# Mutations in a minibinder designed against aminobenzoate oxygenase

The target is aminobenzoate oxygenase from Pseudomonadota.

Target sequence: MNAAAAPAILAPGQSGRYARCVALSKKAEWQIDRDLLRGRDFDFTRKFLPDGLSRADCLDFLTSDEARLLSQVQGRTYAYIFGLVERFISAKMLEQCRAHVFGDQMAVEGLLRFSSEEVKHQELFRRMEAMMGRKMPAGYRQVADPNKVAQVVLASSTWSVLALTCHIELFVQAHYAESIAPREELCPLFRDVFKYHWKDECQHVLLDELEWRAEHARLSPPQLDAAVSDLIGLVGAVDGILQAQSEADTAYFIHNLGRSCSQREAAQLGAAMLASYRWQYILSGVQHPHFARLLTEMTTPAQMTRIRGALAPILPA

Starting binder sequence: MLKKLTEDEFQDLYFDYVEVVHDYSTNDDREDLERRWKEVKKKMRESDNEYLRSKIAFEDIIKSF

Backbone model:
Amino acid sequence: MNAAAAPAILAPGQSGRYARCVALSKKAEWQIDRDLLRGRDFDFTRKFLPDGLSRADCLDFLTSDEARLLSQVQGRTYAYIFGLVERFISAKMLEQCRAHVFGDQMAVEGLLRFSSEEVKHQELFRRMEAMMGRKMPAGYRQVADPNKVAQVVLASSTWSVLALTCHIELFVQAHYAESIAPREELCPLFRDVFKYHWKDECQHVLLDELEWRAEHARLSPPQLDAAVSDLIGLVGAVDGILQAQSEADTAYFIHNLGRSCSQREAAQLGAAMLASYRWQYILSGVQHPHFARLLTEMTTPAQMTRIRGALAPILPA
Amino acid sequence: MLKKLTEDEFQDLYFDYVEVVHDYSTNDDREDLERRWKEVKKKMRESDNEYLRSKIAFEDIIKSF
Repeated sequence: MNAAAAPAILAPGQSGRYARCVALSKKAEWQIDRDLLRGRDFDFTRKFLPDGLSRADCLDFLTSDEARLLSQVQGRTYAYIFGLVERFISAKMLEQCRAHVFGDQMAVEGLLRFSSEEVKHQELFRRMEAMMGRKMPAGYRQVADPNKVAQVVLASSTWSVLALTCHIELFVQAHYAESIAPREELCPLFRDVFKYHWKDECQHVLLDELEWRAEHARLSPPQLDAAVSDLIGLVGAVDGILQAQSEADTAYFIHNLGRSCSQREAAQLGAAMLASYRWQYILSGVQHPHFARLLTEMTTPAQMTRIRGALAPILPA
Repeated sequence: MLKKLTEDEFQDLYFDYVEVVHDYSTNDDREDLERRWKEVKKKMRESDNEYLRSKIAFEDIIKSF
């Protein structure tokens, strides 16, 4: 259906910005083995996901060793979720590239590079999963299939997928800069994975915004209204995955505590796990000041009210 | 008084910021990089854009490459 849309129409001056994105992409190039892994492995004596993202402070019944394991379970899921979302991001950017093929060749090159970089990230996250899986206890489950998720997401309007993509690219940068990078006590390899990921994401968001604004400019008011409904549906689908993954991760964590867990403690763990994933993958992006400004600019007040209403069940009590 | 940026001015300043971030990773002329960072930081600090101003707090991260 999107293939029948008219070619993207660039605002004046946007052509030079694609060229700048290409230049930034070339400067940012890094290789998984040469630059990032360098023969290292994860240090399981340290936390992976920091307390600022894990939001596990309310779990005061955990020992320090148990909190470290929790951080590693959540960190494993963190890598998995980005591998999951980057399947549809890379596919969407290839689709956007096709819209430019008879136009600005810098847009073509920028989007091809973006898609290729997202494929490289997916390989990195698969290798992280293999490395963690060799050392962590058996029974960890990935509840969502990347292809099925991508099929569902890519069936939504281009505007909604680009909004979701921009949202993701912004919150991941904030996570690294504000929560991961300042914690020198974390596993060094875990920090470095997201340092290199952040480097690419800094310039990806420029292409996200260019493509989202171009799509927005093409929509009629009824098309925009339908796209906002699509975005709301996508957020609900993301939350469904987070509910399932938090349940699986809670069960995995409890199984590997090496002690029994009371019914009350298990309930607290489950609630904290879901709340942390809702913060990480939905709320931190919705509250990101740049994303909030863009979304407000691109929607009517009535549409924003609908979005806020859909988010109400996800907000903490 | 903070400078109100047009969307074009915002995008150009953000590009300048990302360029400095990436150039720190290549370890080119550090004296030139410090000068360029100082210029970008000044423009971000003087802008009315909260997101750009927030980047100033990440100086140590940017220089850690």

All structures and effects on binding described here are computed predictions, and none comes from an experiment.

## 1. Glu50Asp

In the starting design, which is the first parent, Glu50 of binder helix 3 rests against target Pro289. The takeaway for Glu50Asp is that predicted binding holds steady. The shorter Asp50 leaves Pro289 and only grazes target Arg293, which loses its salt bridge to binder Glu7. Neither lost contact appears essential, and the parent keeps Glu50.

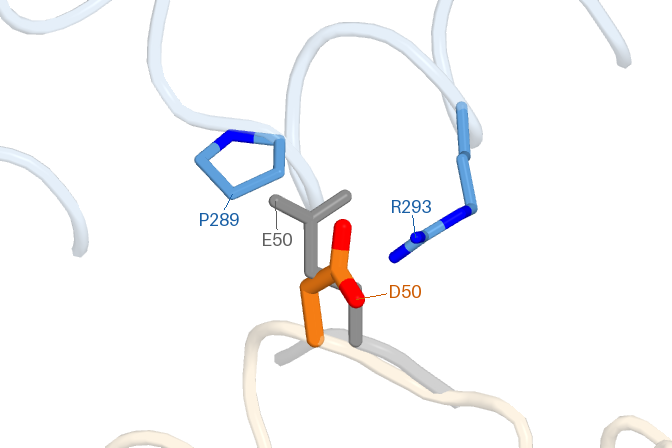
Glu50Asp with target Pro289 and Arg293, showing the old side chain in gray, the new one in orange and target residues in blue. The close-ups each come from a single predicted structure, whose polar contacts are dashed; the text follows the consensus of the predictions, so the two can differ.

## 2. Asp12Lys

Asp12, in binder helix 1, forms a salt bridge with target Arg17. The computed effect of Asp12Lys is unfavorable for binding. Lys12 loses the bridge and makes only marginal contact with target Arg20, while binder Asp8 loosens its hold on Arg17. A positive charge beside two arginines is probably repelled, and the mutation is dropped.

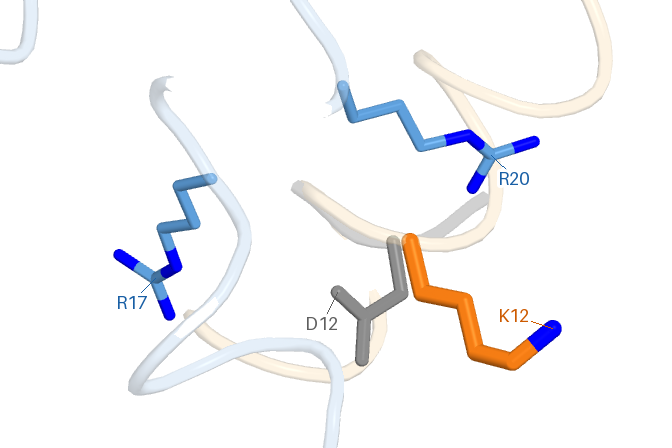
Asp12Lys with target Arg17 and Arg20.

## 3. Phe65Leu

Phe65, in the loop that ends the binder, lies against target Lys195, Trp198 and Lys199. Modelling Phe65Leu suggests essentially unchanged binding to the target. Leu65 retains Lys195 and Trp198 but gives up Lys199, so a smaller hydrophobic side chain seems an adequate substitute for the ring. Phe65 stays in the parent.

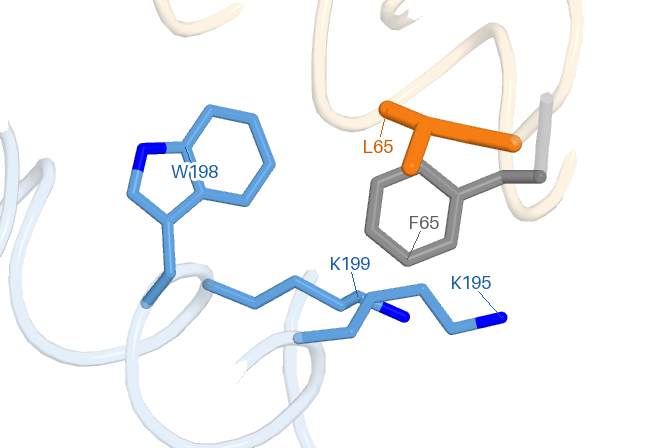
Phe65Leu with target Lys195, Trp198 and Lys199.

## 4. Asp12Asn

This mutation replaces binder Asp12, the salt-bridge partner of target Arg17, with a neutral amide. The predicted interaction between the target and the Asp12Asn mutant is largely unaffected. Asn12 merely brushes target Arg17 and Arg20. The bridge thus looks dispensable, which suggests that the penalty for lysine comes from its positive charge. The parent retains Asp12.

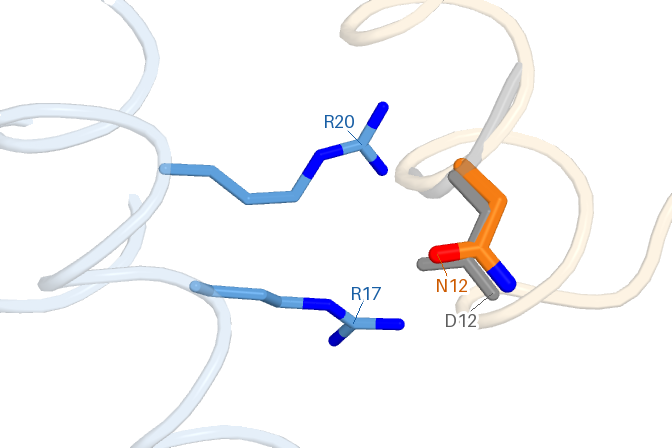
Asp12Asn with target Arg17 and Arg20.

## 5. Asp16Tyr

Asp16, one turn further along binder helix 1, pairs its charge with target Arg20. Per the model, binding after Asp16Tyr moves sharply downward relative to the parent. Tyr16 scarcely reaches Arg20, and binder Asp8 no longer packs against target Arg17. The lost salt bridge is a likely cause, although this one mutant cannot separate the missing charge from the added bulk. Asp16 is kept.

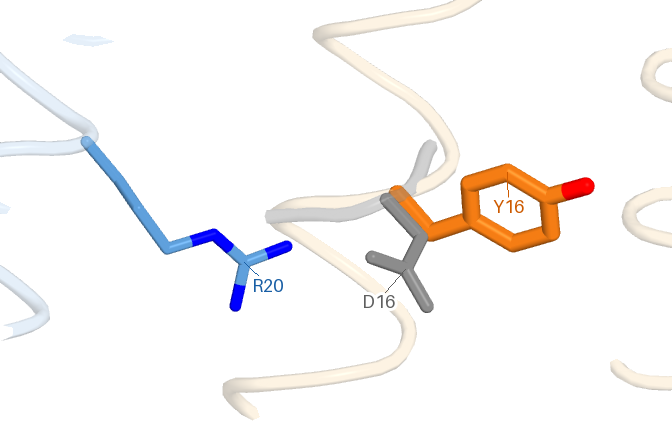
Asp16Tyr with target Arg20.

## 6. Tyr17Arg

Tyr17 of binder helix 1 makes only glancing contact with target Trp198. Carrying Tyr17Arg, the binder is predicted to bind less well than the parent. The new arginine finds no stable partner on the target, and binder Phe58, Ile61 and Phe65 lose contact with target Glu178, Ala181 and Lys199, respectively. The effect may be indirect, through the seating of helix 3 and the tail. The mutation is not carried forward.

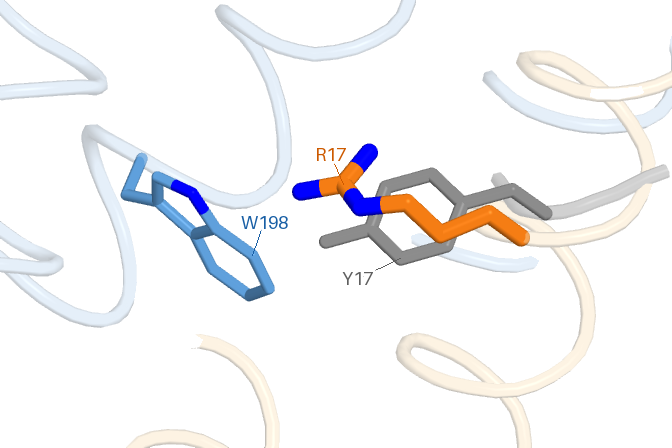
Tyr17Arg with target Trp198.

## 7. Tyr17Met

The same binder tyrosine, at the fringe of target Trp198, now becomes a flexible, uncharged residue. For Tyr17Met, the takeaway is that modelled binding stays about level. Met17 also lacks a lasting target contact, and the contacts of binder Phe58 and Phe65 shift again. Such shifts alone therefore do not explain the arginine result, which may reflect a poorly tolerated charge. Tyr17 remains.

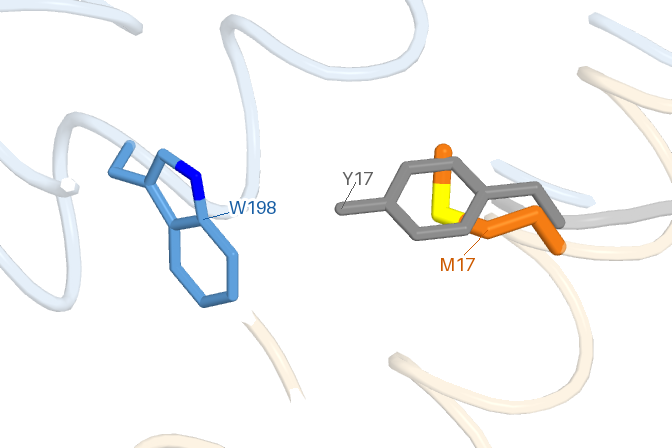
Tyr17Met with target Trp198.

## 8. Phe15Asp

Phe15, midway along binder helix 1, nestles among target Arg17, Arg20, Cys21, Leu24 and Leu206. The predicted effect of Phe15Asp is strongly unfavorable for binding. The mutant cannot be placed reliably on the target, so its contacts are unknown. Despite the nearby arginines, this site probably needs a nonpolar group, since burying a carboxylate against leucines costs it its hydration. The parent is unchanged.

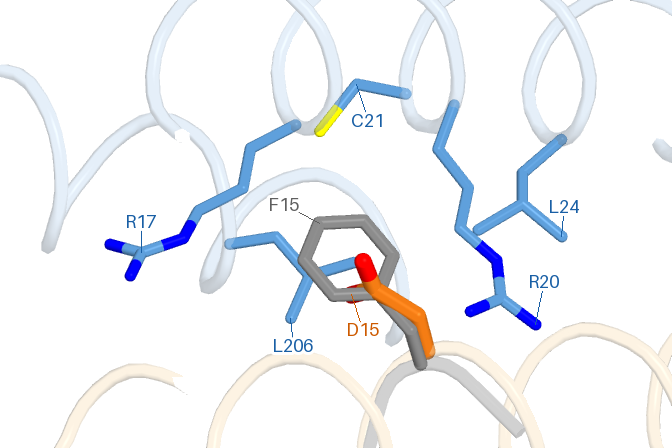
Phe15Asp with target Arg17, Arg20, Cys21, Leu24 and Leu206.

## 9. Ile61Phe

Ile61 of binder helix 3 fits against target Tyr176, Ala177, Ala181 and Trp198. Modelling Ile61Phe suggests poorer binding to the target. Although larger, Phe61 holds only Tyr176 and Ala181. A flat, rigid ring seems to match this surface less well than a compact branched chain, and Ile61 is retained.

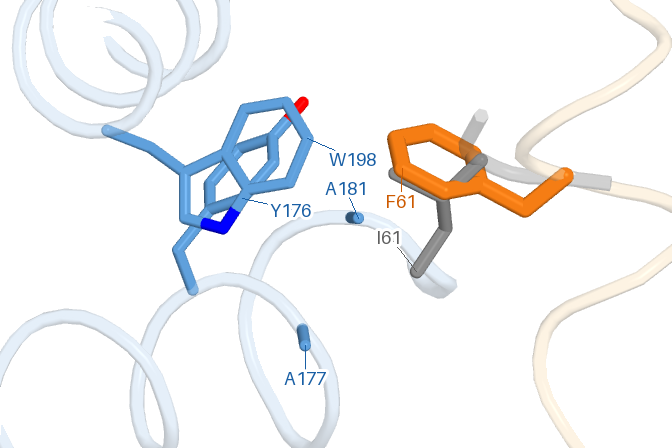
Ile61Phe with target Tyr176, Ala177, Ala181 and Trp198.

## 10. Asp23Val

Asp23, late in binder helix 1, lies along target Lys27 and forms a salt bridge with it. The computed interaction between the target and the Asp23Val mutant suffers. Val23 still touches the lysine but cannot pair with its charge, which suggests that the value of this contact is mainly electrostatic. The mutation is discarded.

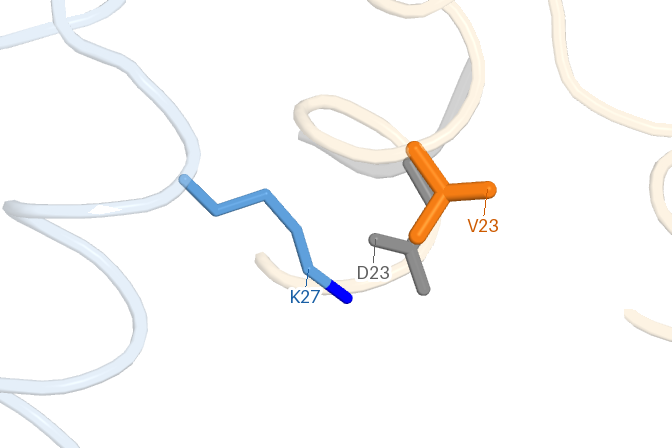
Asp23Val with target Lys27.

## 11. Asp8Glu

Asp8, early in binder helix 1, engages target Arg17 through packing, a salt bridge and a backbone hydrogen bond. Per the model, binding after Asp8Glu moves neither up nor down appreciably. The longer Glu8 preserves the packing and the hydrogen bond but not the bridge. As at binder position 12, a single bridge to Arg17 appears expendable. The parent keeps Asp8.

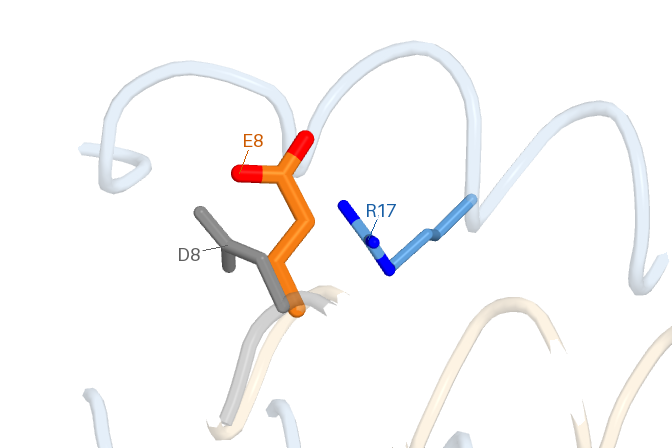
Asp8Glu with target Arg17.

## 12. Val18Ser

Val18 of binder helix 1 sits against target Leu24 and Cys202. Carrying Val18Ser, the binder is impaired in predicted binding relative to the parent. Ser18 keeps Leu24 but loses Cys202, and binder Asp8 stops packing against target Arg17. A small polar side chain probably leaves this nonpolar patch underfilled, and Val18 stays.

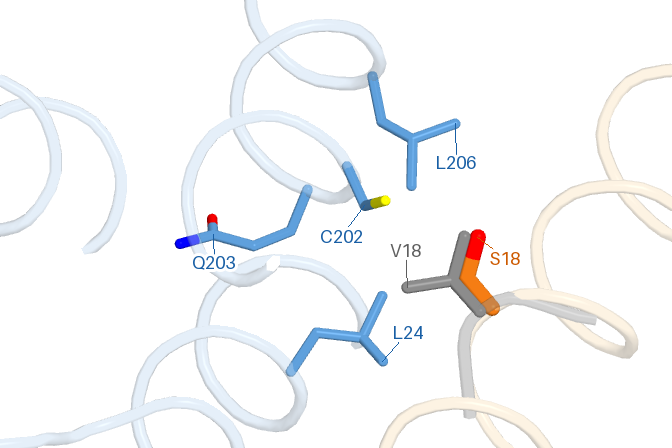
Val18Ser with target Leu24, Cys202, Gln203 and Leu206.

## 13. Ser64Trp

Ser64, at the end of binder helix 3, hydrogen-bonds through its backbone to target Lys195. The takeaway for Ser64Trp is that predicted binding deteriorates. Trp64 keeps that bond and adds contacts with target Ala181, Glu184 and Arg191, while binder Ile61 loses Ala181. The indole may displace useful packing in exchange for less productive contact with charged residues. The mutation is not adopted.

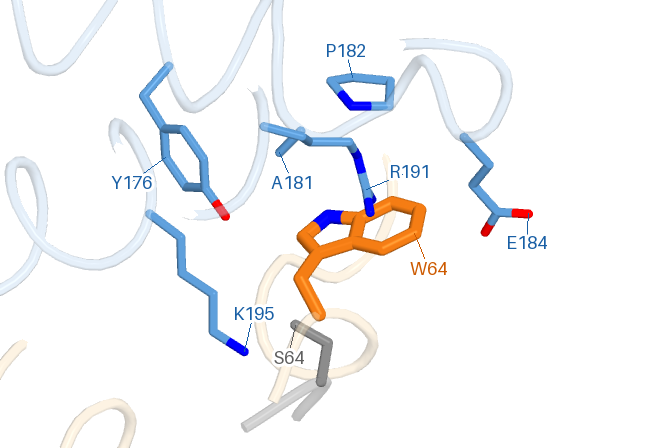
Ser64Trp with target residues including Ala181, Glu184, Arg191 and Lys195.

## 14. Phe58Trp

Phe58 of binder helix 3 leans on target Ala177 and Glu178. The computed effect of Phe58Trp is favorable for binding. Trp58 keeps both contacts and extends to target Gln173, Ala174 and Trp198. The larger ring likely covers surface that phenylalanine leaves open, and unlike tryptophan at binder position 64, it costs no contact elsewhere. This mutant becomes the parent.

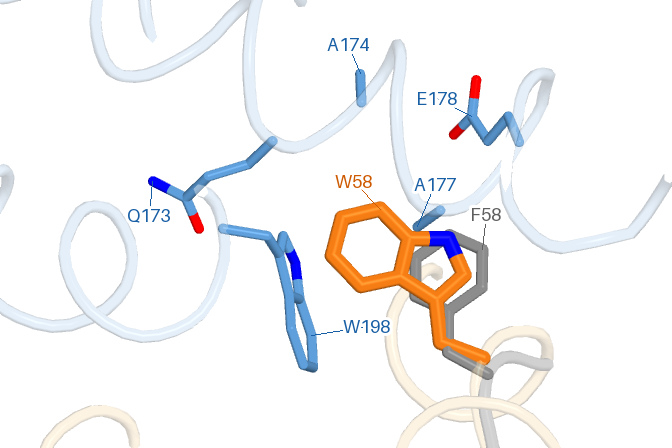
Phe58Trp with target Gln173, Ala174, Ala177, Glu178 and Trp198.

## 15. Phe15Leu

In the new parent, binder Phe15 still contacts target Arg17, Arg20, Cys21, Leu24 and Leu206. Modelling Phe15Leu suggests better binding to the target. Leu15 keeps only Arg17, Arg20 and Leu206, but binder Gln11 now reaches target Leu206, and binder Tyr14 and His22 settle against target Cys202. Binder Glu7 also escapes the like charge of target Glu297, although hydrogen bonds from binder Asp8 to target Arg17 and from binder Tyr14 to target Gln173 are lost.

Leucine preserves the nonpolar character that aspartate removes, and its smaller size may let helix 1 seat more comfortably. Phe15Leu/Phe58Trp becomes the parent.

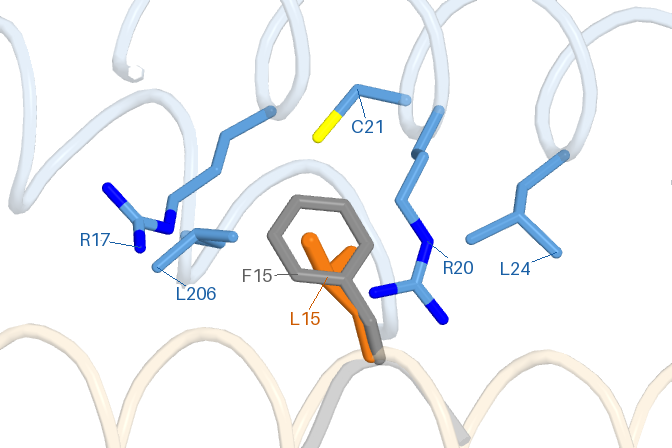
Phe15Leu with target Arg17, Arg20, Cys21, Leu24 and Leu206.

## 16. Gln11Leu

Gln11 of binder helix 1 touches target Arg17 and Leu206 and hydrogen-bonds to the arginine. The predicted interaction between the target and the Gln11Leu mutant is about the same as for the parent. Leu11 loses the hydrogen bond but extends its packing to target Glu209 and Leu210, and several polar contacts rearrange elsewhere. Gains and losses plausibly cancel, and Gln11 is kept.

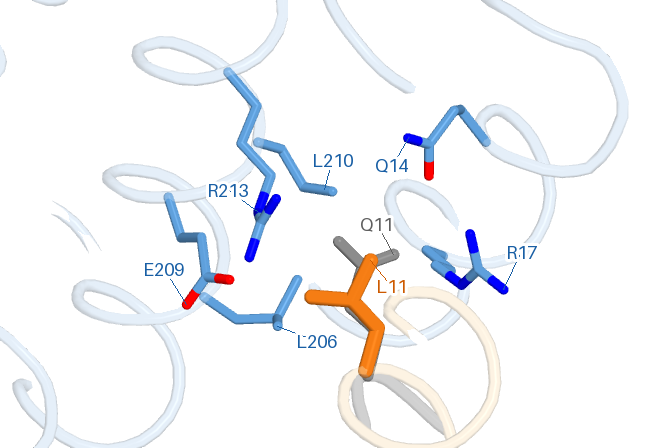
Gln11Leu with target residues including Arg17, Leu206, Glu209 and Leu210.

## The final design and what the target wants

The best design overall is Phe15Leu/Phe58Trp, which is predicted to bind far better than the starting design and has a confidently modelled interface.

Final binder sequence: MLKKLTEDEFQDLYLDYVEVVHDYSTNDDREDLERRWKEVKKKMRESDNEYLRSKIAWEDIIKSF

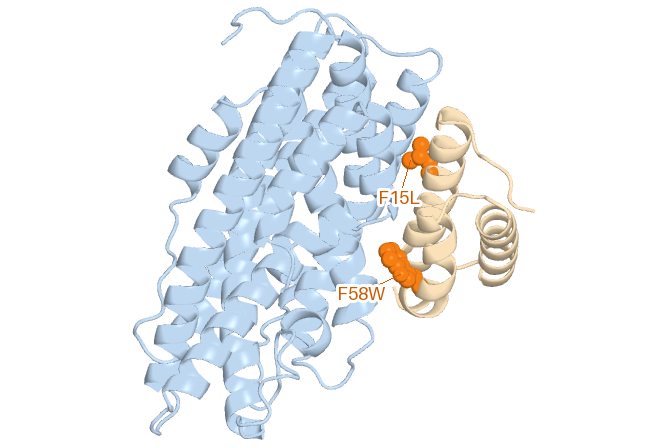
The whole final complex, with the target in pale blue, the binder in pale orange and the side chains changed by Phe15Leu/Phe58Trp as orange spheres.

The predictions favor a nonpolar core on binder helix 1, facing target Leu24, Cys202 and Leu206. At binder position 15, leucine is preferred to phenylalanine and aspartate is strongly disfavored, while position 18 does better with valine than with serine. Beside this core, they favor acidic residues at binder positions 16 and 23, opposite target Arg20 and Lys27. The salt bridges from binder positions 8 and 12 to target Arg17 appear individually dispensable.

On binder helix 3, the predictions favor tryptophan at position 58, spanning target Gln173 to Glu178 and reaching Trp198, and a compact isoleucine at position 61. Binder positions 11 and 65 tolerate leucine, and position 50 tolerates a shorter acid. The computed results argue against positive charge at binder positions 12 and 17, and against large aromatic rings at positions 16, 61 and 64. Added bulk appears to help only where it reaches new target surface without displacing existing contacts.